The target was a DUF5329 domain-containing protein from Gammaproteobacteria.

Target sequence: MKYLILPLALISTSVFASDTLSKSEKGEVELMLAEAASKLIYLERDCGKPMDKQKFKELAKIKAFSEGFTTIEGISWERVKRKAHKGYGALKIEAPVGELCEQYKADIKGNYRFLKEH

Starting minibinder sequence: QRHRRLLSQAELEDYIEELIERIQADPSSVTMDDLDFVFAQMERQGGVSDRIIHLVARLADLIEEARRRARQ

Predicted complex (target, then binder):
Amino acid sequence: MKYLILPLALISTSVFASDTLSKSEKGEVELMLAEAASKLIYLERDCGKPMDKQKFKELAKIKAFSEGFTTIEGISWERVKRKAHKGYGALKIEAPVGELCEQYKADIKGNYRFLKEH
Amino acid sequence: QRHRRLLSQAELEDYIEELIERIQADPSSVTMDDLDFVFAQMERQGGVSDRIIHLVARLADLIEEARRRARQ
Repeated sequence: MKYLILPLALISTSVFASDTLSKSEKGEVELMLAEAASKLIYLERDCGKPMDKQKFKELAKIKAFSEGFTTIEGISWERVKRKAHKGYGALKIEAPVGELCEQYKADIKGNYRFLKEH
Repeated sequence: QRHRRLLSQAELEDYIEELIERIQADPSSVTMDDLDFVFAQMERQGGVSDRIIHLVARLADLIEEARRRARQ
């Protein structure tokens, strides 16, 4: 349409108008958070680099909103935690424990580019 | 967007506090576009204070609450 893209300049509007997460979106958010959390667990337990755990929920919300979600209501923190521990188990067997500490530290910084070094 | 100047962290902190005051006074006065500007500033700075992280998370909570109330 020469209707000037305007219809779908509204793509952002319909996405932002959603005040609840769909089932698919809940799974996407939960997976994204769990992947980050599994690396944080690895860094704390196997690299001696503890993270400020009281900030995790703040970072989670910031990350999701930065990806275009307008809410994280309805996700299951229990599912996130279970998936994070499962993912951590997989990380431990990917290479000799501790060998990937710098890689996962860099992954976390890349995932949260606004974080200062810890 | 890339044409807008990079704020200092002190200026960014003040801006977020103003957005918080604004949304508390009028929930419809702050949108995701405002938050996207804040995210762009945070990424351009490469690392922001814990206070800015806290304030942004609080602002996101208030936007989420405002949208929930608008559904009623």

Every structure and every change in binding described here was computed, not measured.

In trial 1, F39I in the binder, compared with the starting design, produced tighter predicted binding. Phe39, in the binder's second helix, had rested against target Ile62, Phe65 and Ser66, and the smaller isoleucine reached all three. Target Ile62 also exchanged a contact with binder Ile53 for one with binder Met42. A compact hydrophobic side chain may have let the helices settle together better than the ring had. This variant became the baseline, the design on which further mutations were made.

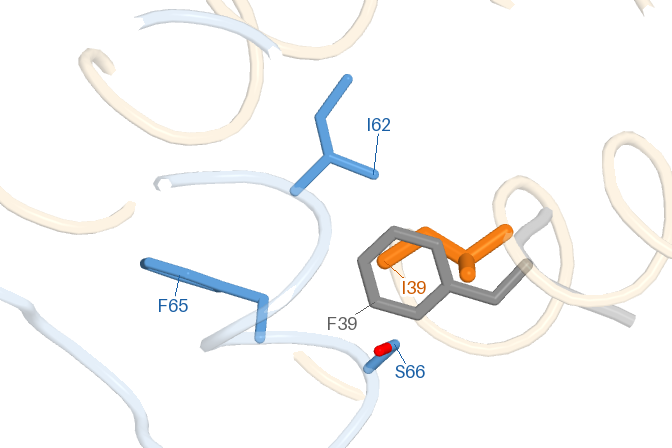
F39I beside target Ile62, Phe65 and Ser66, with the old side chain gray, the new one orange and target residues blue. These views use one predicted model apiece and draw its polar contacts as dashes; a bond that most other predictions lack is treated as absent in the text.

In trial 2, A57V pushed predicted binding downward. Ala57, in the binder's third helix, lay against target Glu58. Valine kept that contact and reached target Ile62, as did binder Ile53. The added contacts brought no benefit, perhaps because a β-branched side chain fitted awkwardly where the helices ran close together. Alanine was retained.

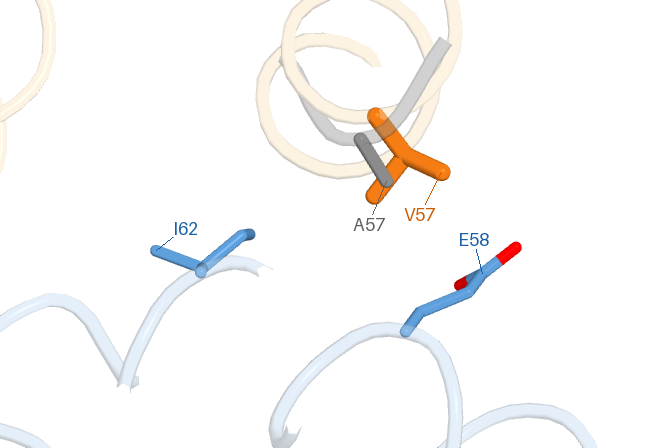
A57V with target Glu58 and Ile62.

With E43I in trial 3, modelled binding stayed level. Glu43, in the binder's second helix, had only grazed target Ser66, Arg113 and Phe114. Isoleucine settled against that arginine, while binder Arg67 lost its contact with target Thr70. The gain and loss may have offset each other, and the baseline was unchanged.

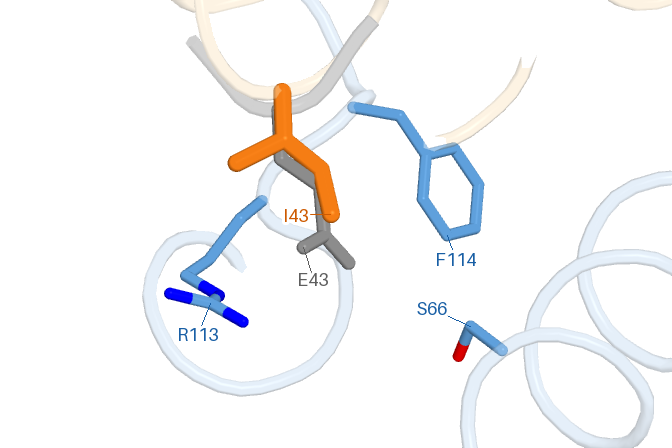
E43I with target Ser66, Arg113 and Phe114.

Trial 4 introduced A57H, which produced far looser predicted binding than the baseline. Where binder Ala57 had fitted against target Glu58, there was now an imidazole ring to accommodate, and the binder could no longer be placed reliably. Crowding was a plausible cause, consistent with the milder loss from valine. The mutation was discarded.

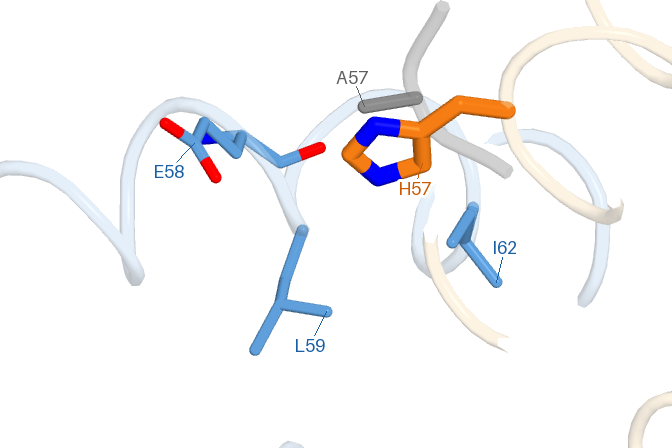
A57H with target Glu58, Leu59 and Ile62.

In trial 5, V48W drove computed binding sharply down. Val48, in the loop between the binder's second and third helices, had formed a main-chain hydrogen bond with the backbone of target Phe114. The tryptophan variant gave no dependable arrangement of the complex and was dropped. Although such a bond uses no side-chain atoms, a bulky side chain can keep two backbones from meeting, which may have happened here.

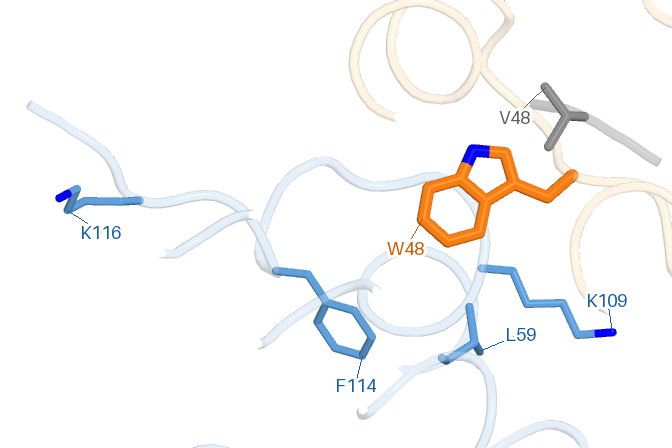
V48W with target Leu59, Lys109, Phe114 and Lys116.

Predicted binding held steady with R67I in trial 6. Arginine and isoleucine at this third-helix position both touched target Thr70, suggesting that the contact did not require a positive charge. Elsewhere, binder Ile39 lost touch with target Phe65, and binder Met42 with target Ile62, at no evident cost. The baseline kept Arg67.

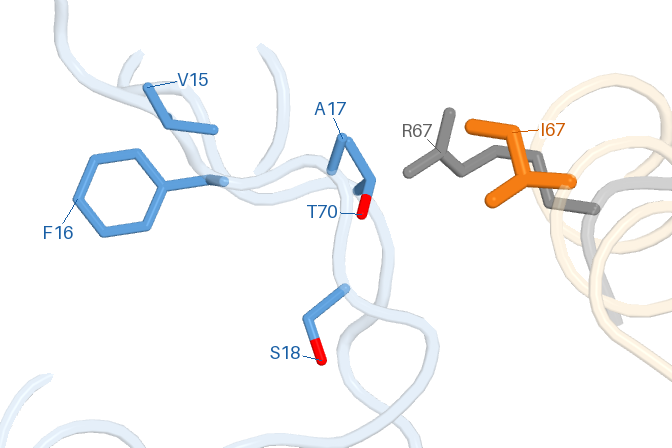
R67I with target Val15, Phe16, Ala17, Ser18 and Thr70.

In trial 7, R71M produced modelled binding equivalent to the baseline's. Arg71, near the end of the binder's third helix, had hydrogen-bonded to the backbone of target Ala17 and leaned on target Asp19. Methionine touched both without the hydrogen bond, and binder Met42 parted from target Ile62. The bond appeared dispensable, but replacing it offered no advantage, and the mutation was not kept.

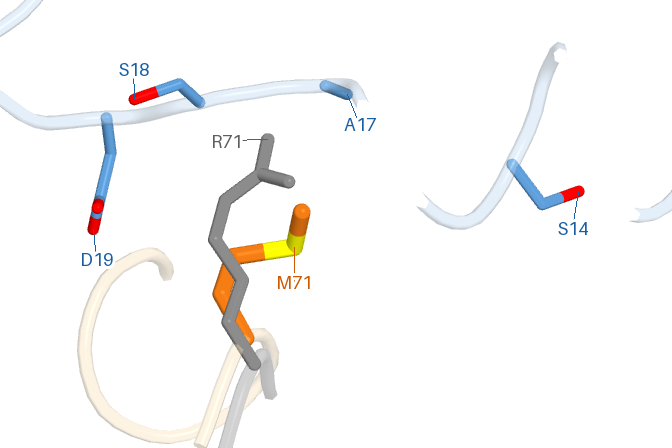
R71M with target Ser14, Ala17, Ser18 and Asp19.

Trial 8 combined V48Y/R68V, which pushed predicted binding far downward. In the baseline, the binder's loop residue Val48 bonded to the backbone of target Phe114, and its third-helix Arg68 formed a salt bridge with target Glu73. The variant had no trustworthy bound structure and was set aside. Neither mutation was isolated, although the resemblance to V48W suggested that the loop tolerated large aromatic side chains poorly at this position.

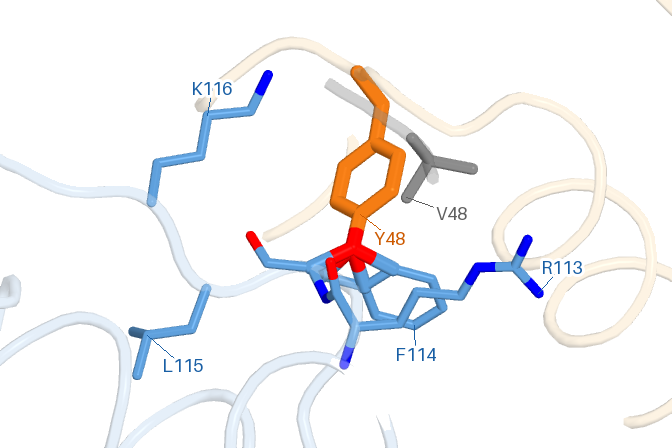
V48Y with target Arg113, Phe114, Leu115 and Lys116.

Given A60Y in trial 9, computed binding dropped steeply. Ala60, in the binder's third helix, had contacted target Lys61 and Phe65, and tyrosine added target Ile62. That isoleucine gained binder Ile53 as a neighbor but lost binder Ile39, while binder Pro27 and Met32 picked up target Phe16 and Val15, respectively. Such scattered changes suggested that the ring had forced the interface to rearrange. The mutation was rejected.

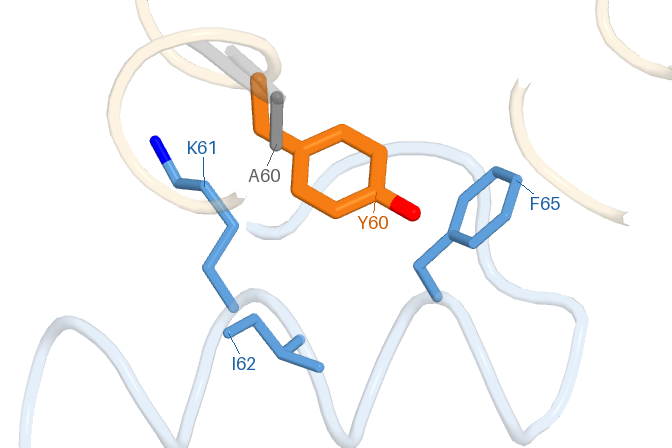
A60Y with target Lys61, Ile62 and Phe65.

In trial 10, G46E/A60K produced much looser predicted binding than the baseline. The backbone of binder Gly46, in the loop, had hydrogen-bonded to target Lys109, and binder Ala60 had faced target Lys61 and Phe65. The variant's placement was too uncertain to assign new contacts. Losing glycine could have strained the loop, or the new lysine could have been repelled by target Lys61; the trial could not distinguish these. Neither mutation was kept.

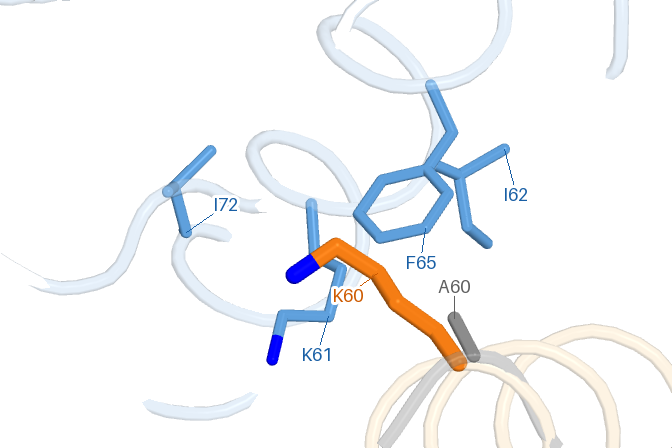
A60K, superimposed on the earlier design's pose, with target Lys61, Ile62, Phe65 and Ile72.

In trial 11, R71L left modelled binding essentially unmoved. Leucine preserved the contact with target Asp19 but gave up the hydrogen bond to the backbone of target Ala17. Binder Ile39 and Met42 also drew away from target Phe65 and Ile62, respectively. As with methionine, the end of the binder's helix seemed tolerant of a nonpolar replacement, and the baseline stood.

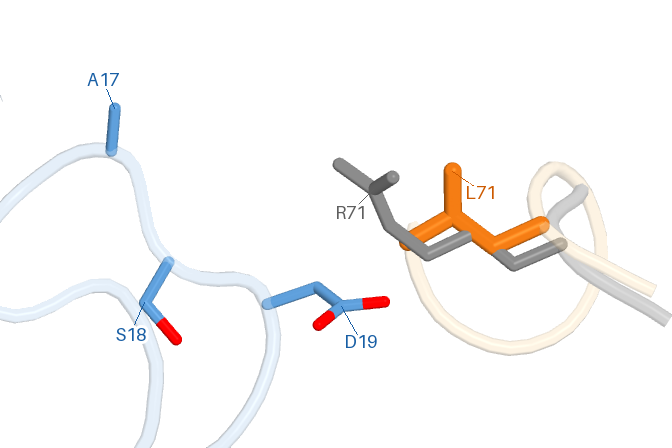
R71L with target Ala17, Ser18 and Asp19.

Predicted binding rose with V56T/A60I in trial 12. In the binder's third helix, Thr56 touched target Ile62 as valine had, while Ile60 kept alanine's contacts with target Lys61 and Phe65 and extended to Ile62. Binder Ile53 regained target Ile62, binder Arg67 switched from resting on target Thr70 to bonding with its backbone, and binder Glu64 lost its salt bridge with target Lys61. Isoleucine plausibly filled hydrophobic space without tyrosine's bulk, but the gain could be credited only to the pair. Both joined F39I in the baseline.

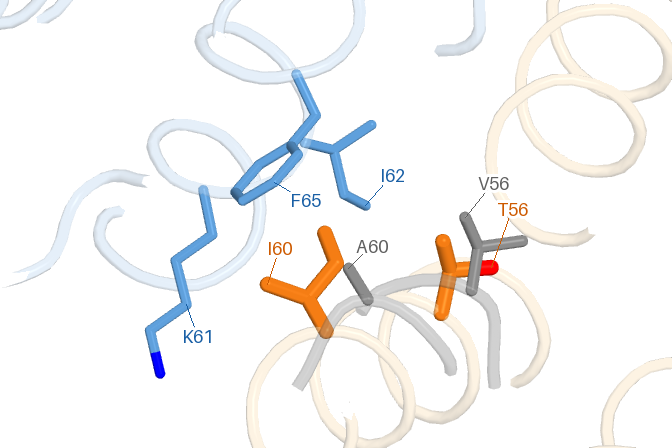
V56T/A60I with target Lys61, Ile62 and Phe65.

Against this new baseline, A57S/R67I in trial 13 produced looser computed binding. Binder Ser57 stayed against target Glu58 and added a hydrogen bond to target Lys61. Binder Ile67, however, found no lasting partner, whereas arginine had paired with target Asp19 and bonded to the backbone of target Thr70. Binder Ile53 also lost target Phe114. R67I had been neutral earlier, but the arginine now had polar contacts to lose, so either mutation could have been responsible. Both were discarded.

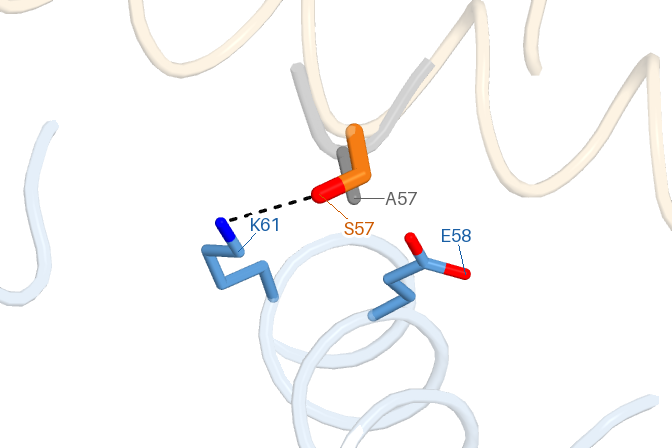
A57S with target Glu58 and Lys61.

In trial 14, G47Q/E64W lowered predicted binding. In the binder's loop, Gln47 lay against target Lys116, which glycine had only brushed. In its third helix, Trp64 spread across target Lys61, Phe65, Thr70, Thr71 and Ile72 and bonded to the Thr70 backbone, but sacrificed glutamate's hydrogen bonds to target Thr71 and the backbone of Ile72 and Glu73. Binder Met42 and Ile53 both left target Ile62. The broader coverage may not have repaid these losses, though the two mutations were not separated. Neither was carried forward.

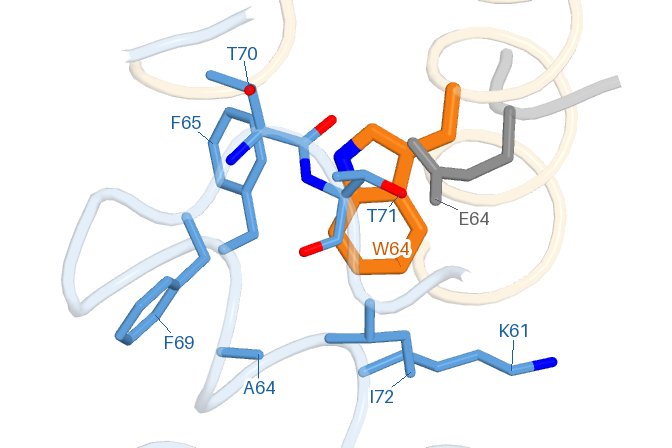
E64W with target Lys61, Phe65, Thr70, Thr71 and Ile72.

With R68H in trial 15, modelled binding remained level. The salt bridge from binder Arg68 to target Glu73 became a hydrogen bond from histidine, and the other contacts were undisturbed. One polar interaction apparently substituted for another, and the baseline retained arginine.

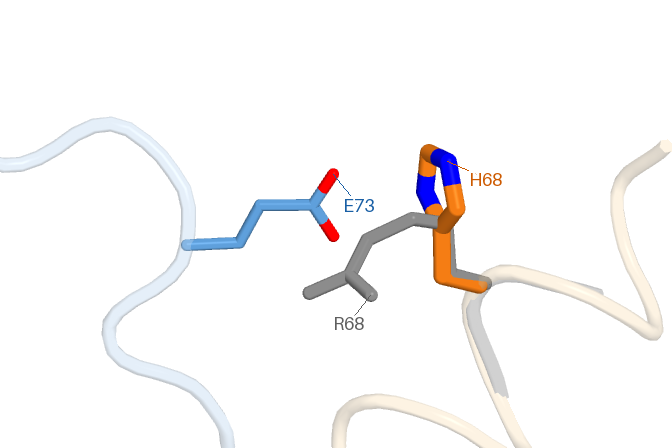
R68H with target Glu73.

In trial 16, I39L/D61E gave weaker predicted binding than the baseline. Binder Leu39 still touched target Phe65 but lost isoleucine's contact with target Ser66. Binder Glu61, in the third helix, preserved aspartate's salt bridge with target Lys61 and also lay against that residue. Both mutations conserved chemical character, so branching or length probably mattered at one site or both. The pair was dropped.

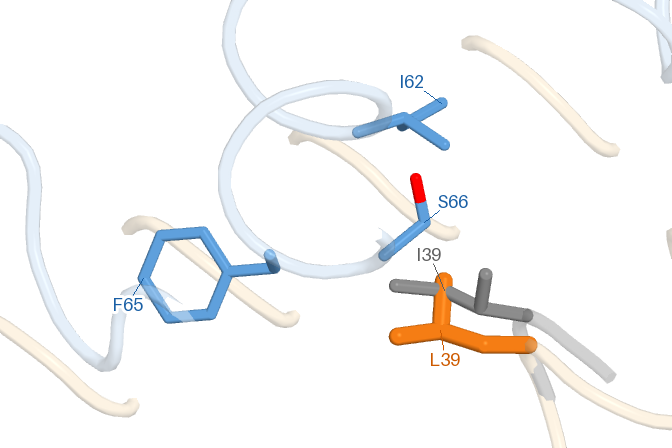
I39L with target Ile62, Phe65 and Ser66.

In trial 17, I60V/R71Q pushed computed binding downward. Binder Val60 reached only target Phe65, giving up Lys61 and Ile62. Binder Gln71 scarcely met target Asp19, whereas arginine had bonded to its backbone and formed a salt bridge with target Glu73. Binder Met32 and Ile53 lost target Thr70 and Ile62, respectively. The earlier tolerance at binder position 71 pointed toward the shortened side chain at 60 as the cause, without proving it. The baseline was unchanged.

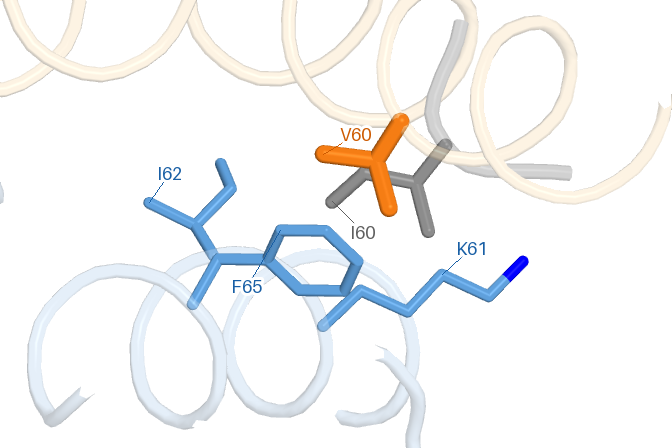
I60V with target Lys61, Ile62 and Phe65.

Predicted binding fell sharply with I60Y/R68H in trial 18. Binder Tyr60 exchanged target Ile62 for Thr70 and hydrogen-bonded to the backbone of target Phe69, Thr70 and Thr71, while binder His68 hardly reached target Glu73. Binder Met42 and Ile53 also lost target Ile62. Because R68H alone had been neutral on this baseline, tyrosine was the likelier cause, its new hydrogen bonds apparently failing to compensate for disrupted hydrophobic packing. The variant was rejected.

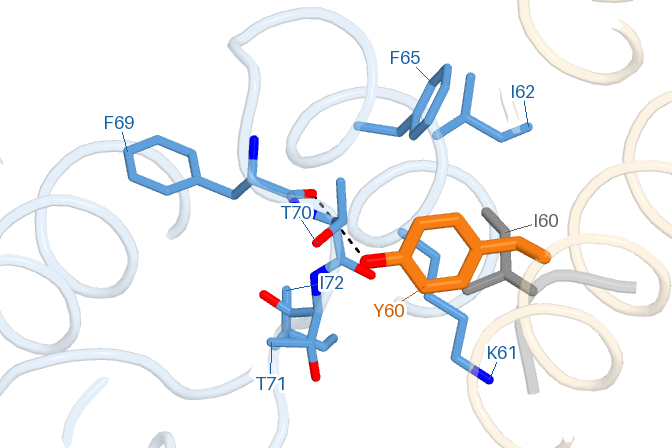
I60Y with target Lys61, Ile62, Phe65 and the loop from Phe69 to Ile72.

Trial 19 repeated E43I, which produced tighter predicted binding than the baseline. Both glutamate and isoleucine lay against target Arg113, and the only other change was that binder Ile53 lost target Phe114. These contacts did not explain the gain. The same mutation had been neutral before V56T/A60I, suggesting that its value depended on the surrounding design. It was kept.

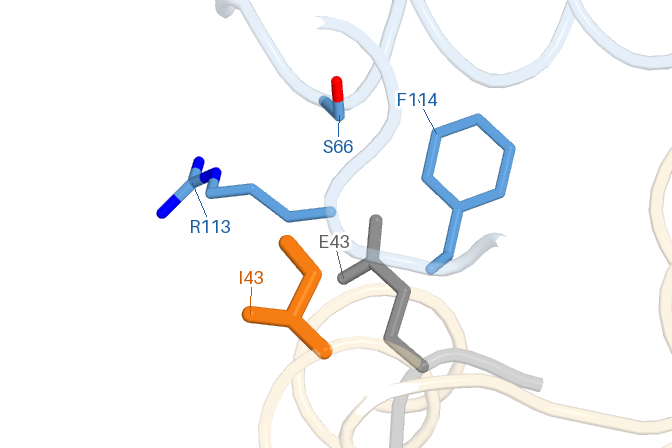
E43I with target Ser66, Arg113 and Phe114.

The best design overall carried F39I/E43I/V56T/A60I. Its interface was modelled with confidence, and its predicted binding was far stronger than that of the starting design.

Final sequence: QRHRRLLSQAELEDYIEELIERIQADPSSVTMDDLDFVIAQMIRQGGVSDRIIHLTARLIDLIEEARRRARQ

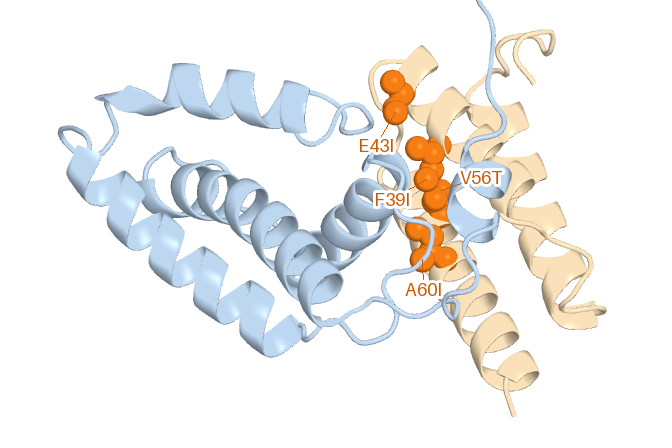
The final complex, with the target pale blue, the binder pale orange and the side chains changed by F39I/E43I/V56T/A60I as orange spheres.

Taken together, the predictions favored a binder that covered target Leu59, Ile62, Phe65 and Phe114 with medium-sized nonpolar side chains, supplied by binder Met32, Leu35, Ile39, Met42, Ile53 and Ile60. Isoleucine was preferred to phenylalanine at binder position 39. At position 60, isoleucine accompanied by Thr56 did best, while variants with smaller residues did less well and those with tyrosine or lysine fared much worse. Binder Ile43, against target Arg113, helped only once that pair was present. Binder position 57 favored a small alanine, and the loop did best with Gly46 and Val48, whose backbones bonded to target Lys109 and Phe114.

Around this center, the predictions favored keeping polar partners: binder Asp61 for target Lys61, and binder Glu64 for the target loop from Thr71 to Glu73. Binder positions 67, 68 and 71 tolerated single replacements but gained nothing from them. The clearest feature to avoid was an aromatic ring at binder position 48, 57 or 60, since every variant carrying one suffered a large predicted loss, even when it made new contacts.